# Mutations at the interface between a nanobody and a Bacillus DUF2524 protein

The binder covered a helical surface of a DUF2524 domain-containing protein from Bacillus, where methionines and isoleucines lay among lysines and glutamates. All structures and binding outcomes described here were computed, and none was measured.

Target sequence: MELVQERKDDLNKKVMDKVQQLQVKFTQERTVELNDEMKQAMEEKIILESFISEQEGTIPDVVLVTLKQKIRRLNSDIKVCEARLKAYK

Starting nanobody (VHH) sequence: QVQLVESGGGLVRTGGSLRLSCAASGSINGNYEDKWYRQAPGLQREWIATISSFGIKHYASSVEGRFTGSRENEETVYLYLNNLEPEDTAVYYCEVEIFSNSRSYWGQGTQVTVSS

Predicted starting complex, target first:
């Protein structure tokens, strides 16, 4: 009876160790993805902002509104990614 | 509430260099954009540089190759002005956009005067 309990305890530890390994791997992979998404959104935002700043006064109003809307969406995307990263810490 | 104060401006000869500072009243953490602008007398404010928390840097064509921006720490941003020309004479402003609260903060400006 005690030997059977020792085997169950050993198996439970192996399962818990594996679950923990998978959780760490998932968190690491998700963290990399979120950082890459934020970096890409920041790059697009800066390109659009630089274009608007250098071309201000020559951009048709309808185009300018569209570009500013895209920038707002990129800002929101960055904020969401940042919040999700904070949750993994 | 974050307050920004620019400093490091002054009078310099053509070809000279200056380092401008933008100091925050508190720590700026997370994701941000540090932006620099200048305004010469009688002209519109001109964007000149953006530096992101990911190290992405963009410069206006008028200053590219001569000006370099960097963040020293959570409180201080620098703008290095090299090979200055009289046309660079202006009041220089910093802006910091913080993504977590969707707010931008501005400094009061620092005067740069480049003599012949």
């Amino acid at each position: 009876m005690e030997l059977v309990q020792e085997r169950k305890d050993d198996l439970n530890k192996k399962v818990m160790d594996k679950v923990q390994q998978l959780q760490v791997k998932f968190t690491q992979e998700r963290t990399v993805e979120l950082n890459d998404e934020m970096k890409q959104a920041m790059e697009e935002k800066i390109i659009l902002e630089s274009f608007i700043s250098e071309q201000e006064g020559t951009i048709p109003d309808v185009v300018l509104v569209t570009l500013k809307q895209k920038i707002r969406r990129l800002n929101s995307d960055i904020k969401v990614c940042e919040a999700r990263l904070k949750a993994y810490k | 509430q974050v307050q920004l104060v620019e400093s490091g401006g002054g009078l310099v000869r053509t070809g000279g260099s200056l380092r401008l500072s933008c100091a925050a009243s508190g720590s700026i953490n997370g994701n941000y954009e540090d932006k620099w602008y200048r305004q010469a007398p009688g002209l519109q404010r001109e964007w000149i540089a953006t530096i992101s928390s990911f190290g992405i840097k963009h410069y206006a064509s008028s200053v590219e190759g001569r000006f370099t921006g960097s963040r020293e720490n959570e409180e201080t941003v620098y703008l290095y002005l090299n090979n200055l020309e009289p046309e660079d004479t202006a009041v220089y402003y910093c802006e910091v956009e913080i993504f977590s609260n969707s707010r931008s903060y501005w400094g009061q400006g620092t005067q740069v005067t480049v003599s012949s």

Residues were numbered sequentially along each chain, without an antibody numbering scheme. Initially, the nanobody's CDR2 lay along the target stretch from M38 to I47, CDR1 and CDR3 met target M42 and K45 and reached across to I78 and E82, and the framework touched target S50, S53 and E54. Each trial mutated the template, meaning the best design up to that point.

## Trial 1: N31→P

Computed against the starting design, N31→P favored binding. In CDR1, N31 had packed against target E82 and hydrogen-bonded to it, partly through the backbone. Proline gave up those bonds but stayed against E82 and also reached target I78. The added nonpolar contact, perhaps with a stiffer loop, apparently outweighed the loss. This variant became the template.

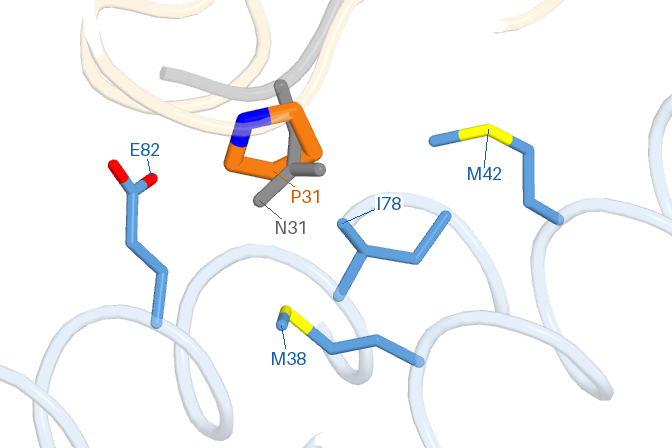
N31→P near target M38, M42, I78 and E82, with the old side chain gray, the new one orange and target residues blue. The close-ups each come from a single predicted structure, whose polar contacts are dashed; the text counts only contacts that most of the models share.

## Trial 2: E33→D

With E33→D, predicted binding came out weaker than for the template. E33, in CDR1, had lain across target M42, K45 and I46 and formed a salt bridge with K45. The shorter aspartate kept that bridge and the I46 contact, and still sat near the like charge of target E49, but lost the packing on M42 and K45. Binder S52 also left M42, although P31 gained target M38. Reduced packing was the likely cost, and E33 was retained.

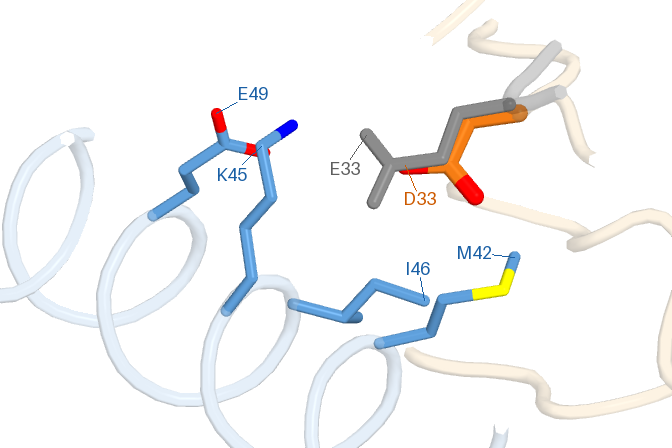
E33→D beside target M42, K45, I46 and E49.

## Trial 3: I56→R

When I56→R was applied, the modelled interaction weakened greatly. The CDR2 isoleucine had rested against target M42, E43 and I46, whereas arginine engaged only E43, with which it formed a salt bridge. Binder E33 and S52 also lost M42, and H58 lost target I47, while P31 picked up target M38 and M42. The ion pair seemed a poor exchange for nonpolar cover, and I56 stayed.

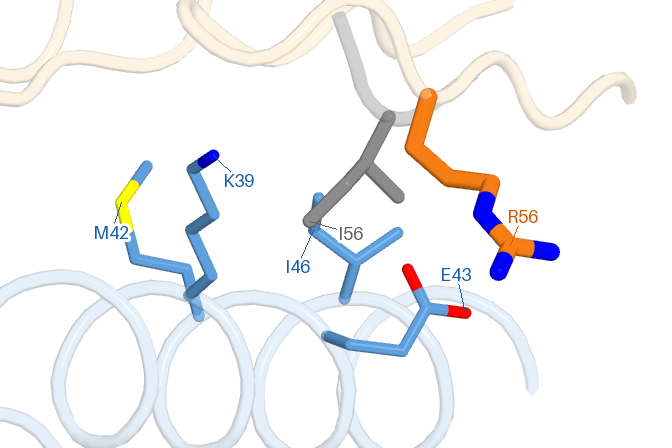
I56→R beside target K39, M42, E43 and I46.

## Trial 4: F54→D

The prediction for F54→D fell far below the template. The ring of F54, in CDR2, had covered target M38, K39 and M42. The variant could not be placed reliably on the target, so its contacts were unknown. A small carboxylate was presumably ill suited to two methionines, even with a lysine nearby, and the mutation was discarded.

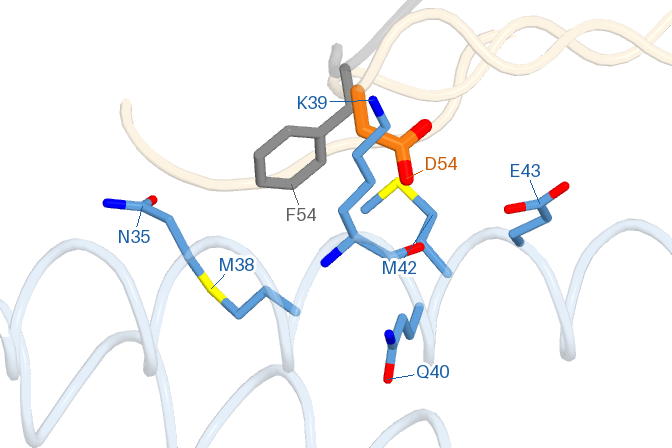
F54→D laid onto the template's pose, with target M38, K39 and M42 among the residues drawn.

## Trial 5: P31→Y + S52→M + F54→L + F99→A

Relative to the template, P31→Y + S52→M + F54→L + F99→A made the predicted interaction far weaker. No dependable binding arrangement emerged. The mutations enlarged binder residues 31 and 52, which had faced target I78 and M42 respectively, replaced the ring at 54, and removed the CDR3 ring that had spanned target M42, K45 and I78. Either crowding or lost packing could have been responsible, and the set was dropped.

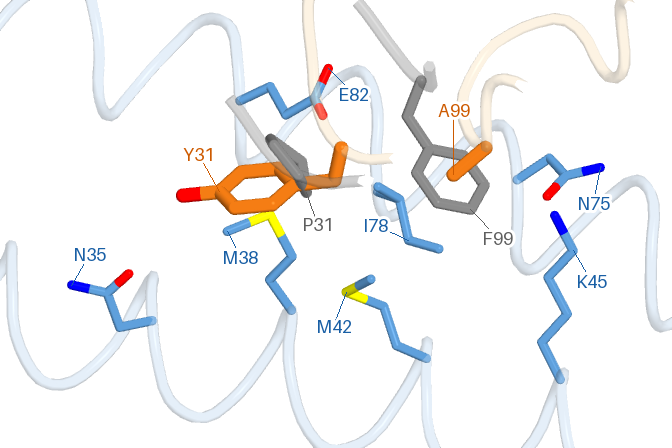
P31→Y and F99→A near target M38, M42, K45, I78 and E82.

## Trial 6: S52→Q

Upon S52→Q, the complex was predicted to form far less readily. The small CDR2 serine had sat directly against target M42, and with glutamine the nanobody's position became uncertain. There was probably too little room for a long polar side chain beside the methionine. S52 was kept.

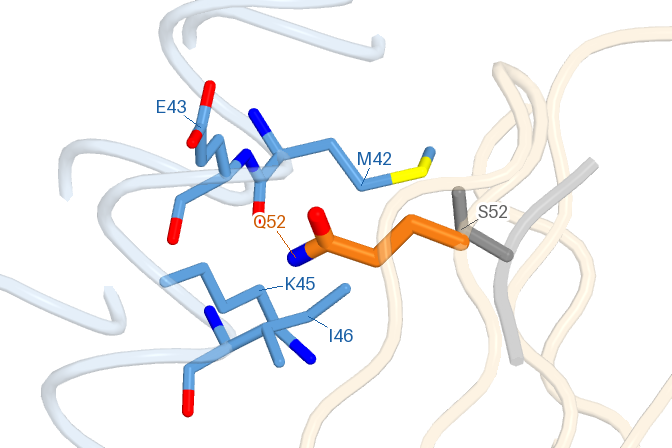
S52→Q laid onto the template's pose near target M42, E43, K45 and I46.

## Trial 7: E33→L

The computed effect of E33→L on binding was positive. Leucine preserved the glutamate's packing on target M42, K45 and I46, giving up the K45 salt bridge but also removing a negative charge from beside target E49. Binder P31 gained target M38 and F99 gained N75, while I56 lost M42. Together with the aspartate result, this suggested that packing mattered more here than charge pairing. L33 entered the template.

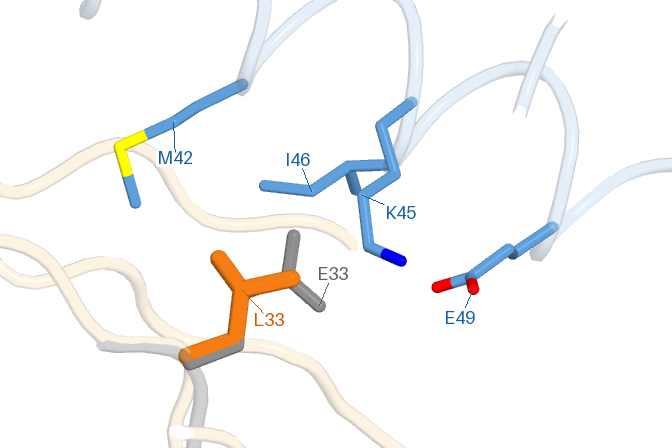
E33→L beside target M42, K45, I46 and E49.

## Trial 8: P31→M + T50→Q + S53→V + F54→H

With P31→M + T50→Q + S53→V + F54→H, predicted binding came out far weaker than for the template. Binder P31 and F54 had both contacted target M38 and M42, T50 in CDR2 had rested on I46, and S53 had only grazed M42. The variant yielded no trustworthy placement. Longer side chains at 31 and 50, or a more polar ring at 54, might each have disturbed the fit. None was adopted.

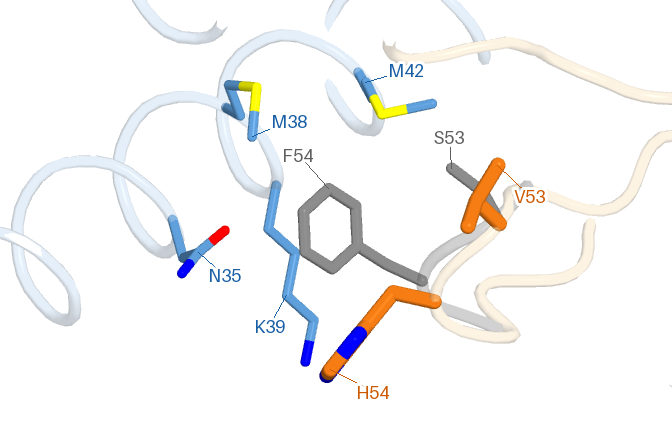
F54→H and S53→V laid onto the template's pose near target N35, M38, K39 and M42.

## Trial 9: P31→A + T50→W + F99→I + S100→L

When P31→A + T50→W + F99→I + S100→L was applied, expected binding weakened sharply. The model did not settle on an interface. The set shrank binder residues 31 and 99, which had shared target M42 and I78, and put a bulky ring where threonine had met target I46. S100, in CDR3, had only brushed target K79 and E82. The individual effects could not be separated, and the template stood.

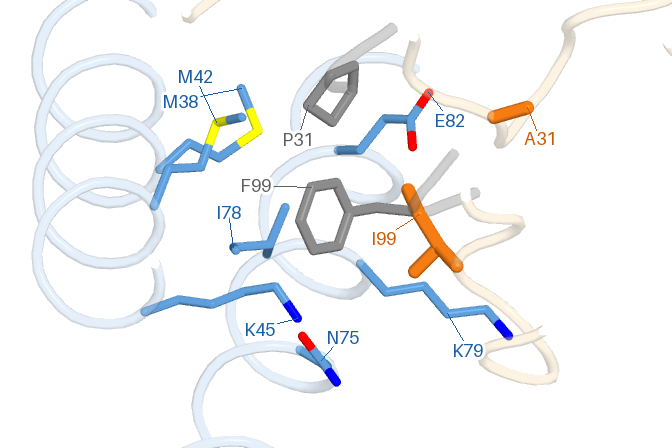
F99→I and P31→A laid onto the template's pose near target M38, M42, K45, I78 and E82.

## Trial 10: L33→M + E97→R + F99→Y + S100→T

Modelling placed L33→M + E97→R + F99→Y + S100→T far below the template. Again, no reliable complex was obtained. Three mutations were fairly conservative, but E97→R reversed the charge of a CDR3 residue that had formed a salt bridge with target K45. Repulsion from that lysine was a plausible cause, though it was not tested alone. The set was rejected.

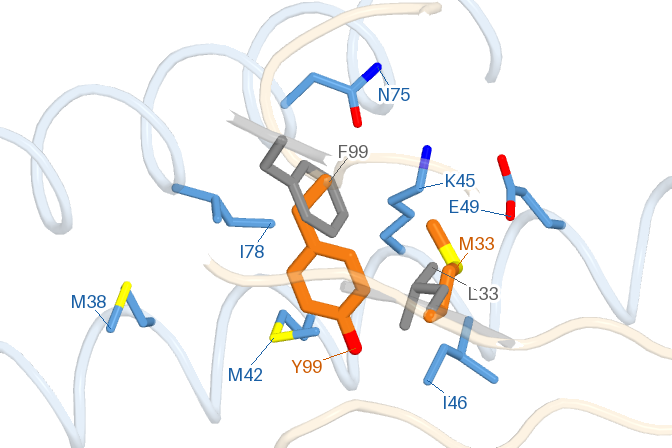
F99→Y and L33→M laid onto the template's pose near target M42, K45, I46 and I78.

## Trial 11: T50→E

Relative to the template, T50→E made the modelled interaction far weaker. Threonine had packed against target I46, and the glutamate variant had no well-defined position on the target. A longer, charged side chain probably fitted badly against the isoleucine and may have been repelled by target E49. T50 remained.

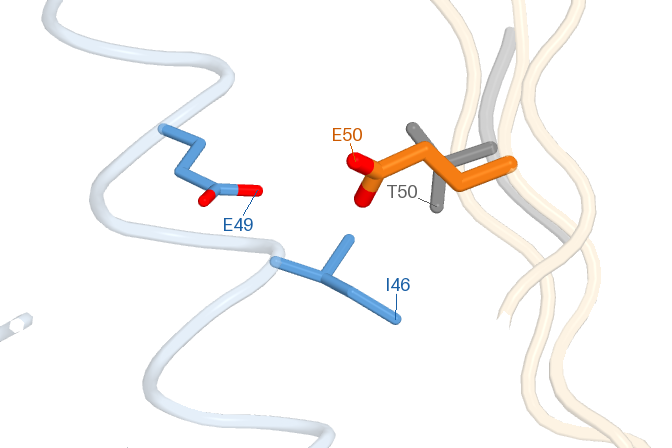
T50→E beside target I46 and E49.

## Trial 12: Y32→R + F54→M + F99→Y + S102→A

Upon Y32→R + F54→M + F99→Y + S102→A, the complex was expected to form less readily. Binder M54 kept the phenylalanine's contacts and added target N35, Y99 kept its packing and added a hydrogen bond to target K45, and I56 regained target M42. Residue 32 in CDR1 still only skimmed M42, while residue 102 in CDR3 lost a marginal contact with target K79. These contacts did not explain the decline. The template was unchanged.

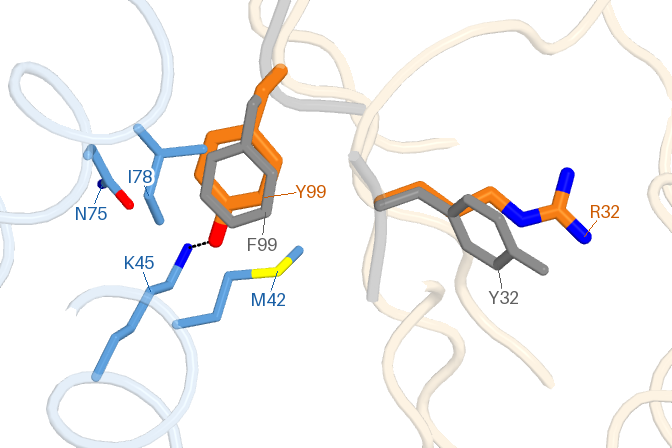
F99→Y and Y32→R near target M42, K45, N75 and I78.

## Trial 13: N29→D + Y32→H + F54→L + H58→K

Computed against the template, N29→D + Y32→H + F54→L + H58→K improved binding. In CDR2, H58 had by then packed only on target I46, whereas lysine extended along I46, I47 and S50. Binder L54 covered target M38, K39 and M42 as phenylalanine had, and I56 recovered M42. In CDR1, D29 grazed target K86 instead of E82, and H32 remained marginal to M42. Broader CDR2 packing may have helped, but no single mutation could be credited. All four were carried forward.

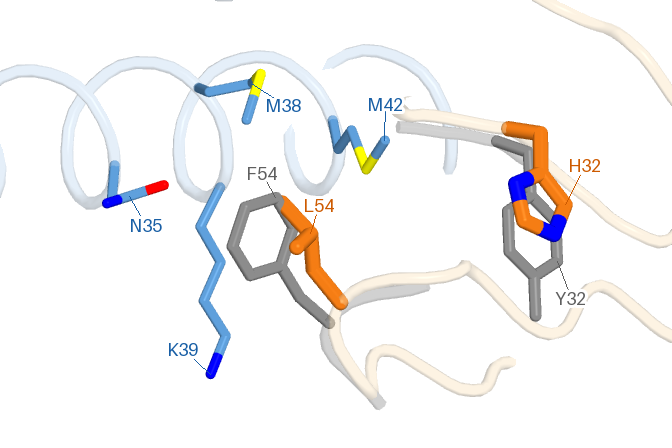
F54→L and Y32→H near target N35, M38, K39 and M42.

## Trial 14: I56→L

With I56→L, predicted binding came out about equal to the template. Both side chains packed against target K39, M42, E43 and I46. Given the earlier arginine result, the position appeared to need nonpolar bulk more than a particular branching pattern. I56 was retained.

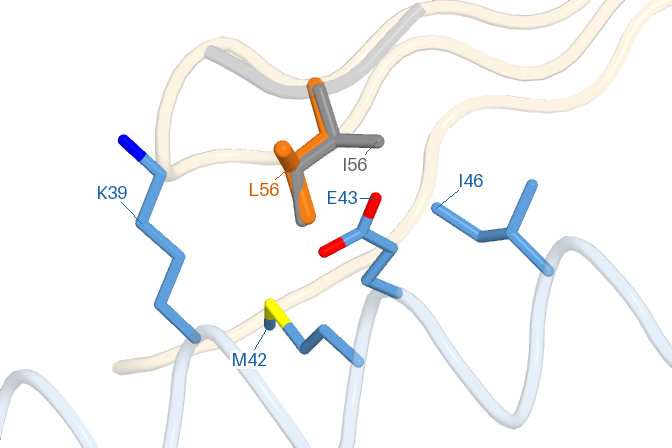
I56→L beside target K39, M42, E43 and I46.

## Trial 15: D29→Q + K58→S + E97→D + F99→V

When D29→Q + K58→S + E97→D + F99→V was applied, modelled binding weakened. Binder S58 replaced the lysine's packing on target I46, I47 and S50 with a hydrogen bond to S50. V99 held target N75 and I78 but no longer reached M42 or K45. D97 preserved the salt bridge to K45, and Q29 made no consistent contact. Lost packing at 58 and 99 was the likeliest explanation, and the set was not kept.

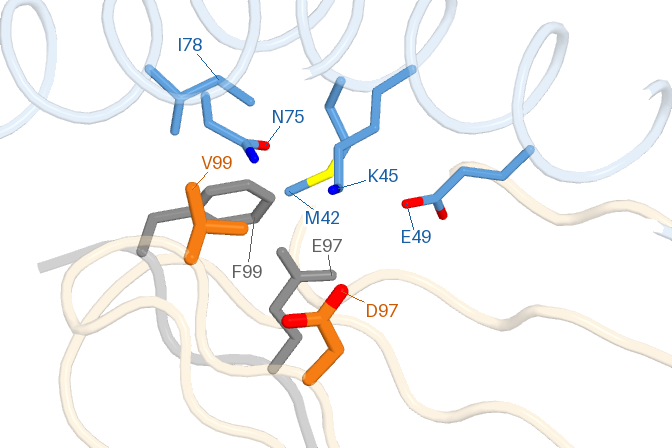
F99→V and E97→D near target M42, K45, E49, N75 and I78.

## Trial 16: P31→M

The calculation put P31→M far below the template. Proline had fitted against target M38, I78 and E82, but the methionine variant could not be positioned with confidence. Nonpolar character alone was evidently insufficient, and proline's compactness or backbone constraint probably mattered. This mutation might also have sufficed to cause the decline in trial 8. P31 stayed.

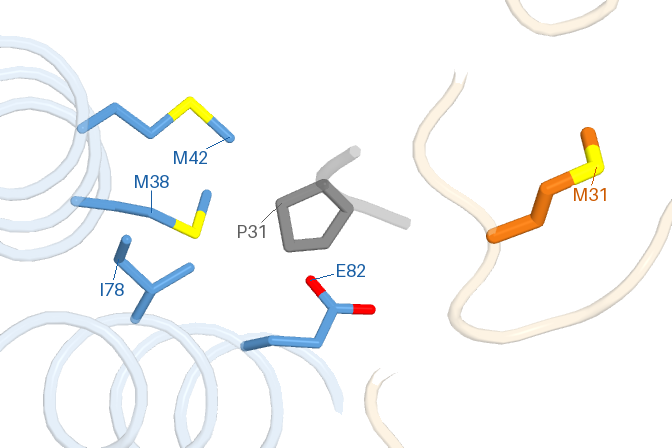
P31→M laid onto the template's pose near target M38, M42, I78 and E82.

## Trial 17: D29→G

Relative to the template, D29→G left the predicted interaction about as strong. Aspartate had made only glancing contact with target K86, and glycine was similarly marginal to target E82. The side chain at this edge of the interface seemed to contribute little, and D29 remained.

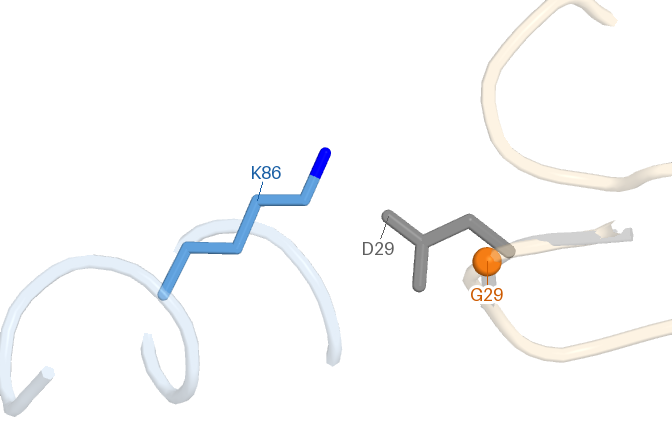
D29→G near target K86.

## Trial 18: S102→Q

Upon S102→Q, the complex was predicted to form about as readily. Glutamine packed against target K79, which serine had only brushed, while binder D29 came near the like charge of target E82. The new contact may have been too peripheral to matter, or offset by that repulsion. S102 was kept.

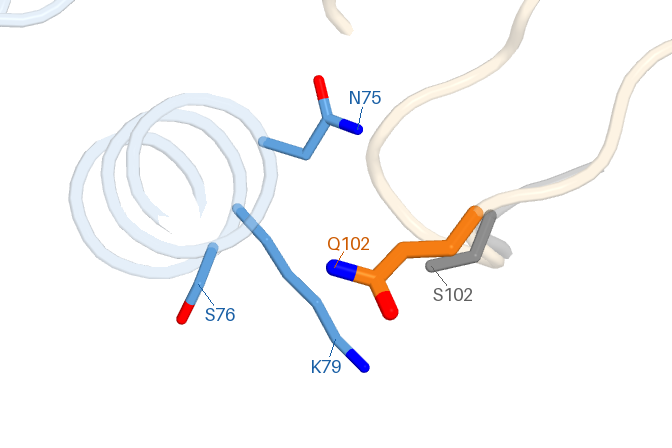
S102→Q beside target N75, S76 and K79.

## Trial 19: D29→S + P31→S + S52→A + S102→D

The computed effect of D29→S + P31→S + S52→A + S102→D on binding was negative. Binder S31 formed a backbone hydrogen bond to target E82 but lost the proline's packing on M38, I78 and E82. A52 only skimmed target M42 and I46, and S29 stayed marginal to K86. D102 gained a salt bridge with target K79, but the new polar contacts apparently did not make up for the lost packing. The template was retained.

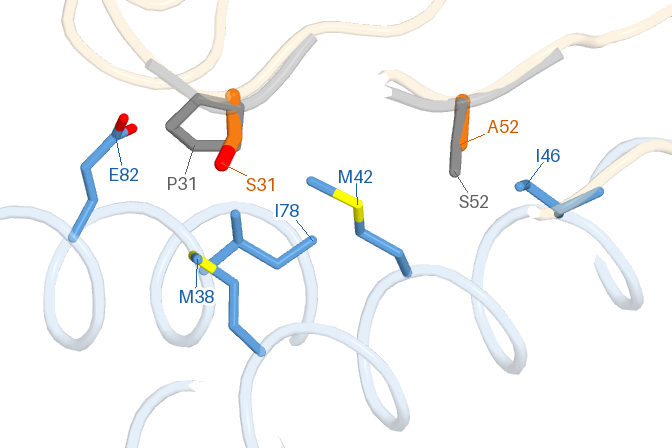
P31→S and S52→A near target M38, M42, I46, I78 and E82.

## The final design

The best design overall came from trial 13 and carried N29→D + N31→P + Y32→H + E33→L + F54→L + H58→K. Its interface was modelled with confidence, and its predicted binding was far better than that of the starting nanobody.

Final sequence: QVQLVESGGGLVRTGGSLRLSCAASGSIDGPHLDKWYRQAPGLQREWIATISSLGIKKYASSVEGRFTGSRENEETVYLYLNNLEPEDTAVYYCEVEIFSNSRSYWGQGTQVTVSS

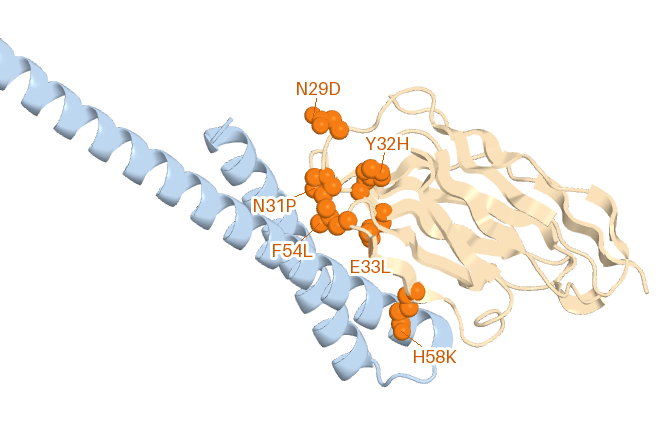
The final complex, with the target pale blue, the binder pale orange and side chains that differ from the start as orange spheres.

## What the target asked of a binder

The predictions favored close, largely nonpolar packing around target M42 and I46, extending to M38 and I78. On the binder, this meant proline at 31, leucine at 33, leucine or phenylalanine at 54, and isoleucine or leucine at 56. The small T50 and S52 fitted between these larger side chains. Phenylalanine at 99, spanning target M42 and I78, and lysine at 58, lying along target I46 and I47, also appeared suitable, although neither position was mutated alone.

Binder E97 and K35 formed salt bridges with target K45 and E49 respectively, and framework W47 and S61 held the end of the site near target E54. Of these four, only E97 was varied, and only in combination. Binder positions 29 and 102 tolerated the single mutations tried.

The predictions disfavored the charged replacements tried at binder positions 50, 54 and 56, longer side chains at 31 and 52, and a shortened acid at 33. Despite the many charges on this surface, variants that gained a salt bridge or hydrogen bond while giving up packing were consistently predicted to bind less well.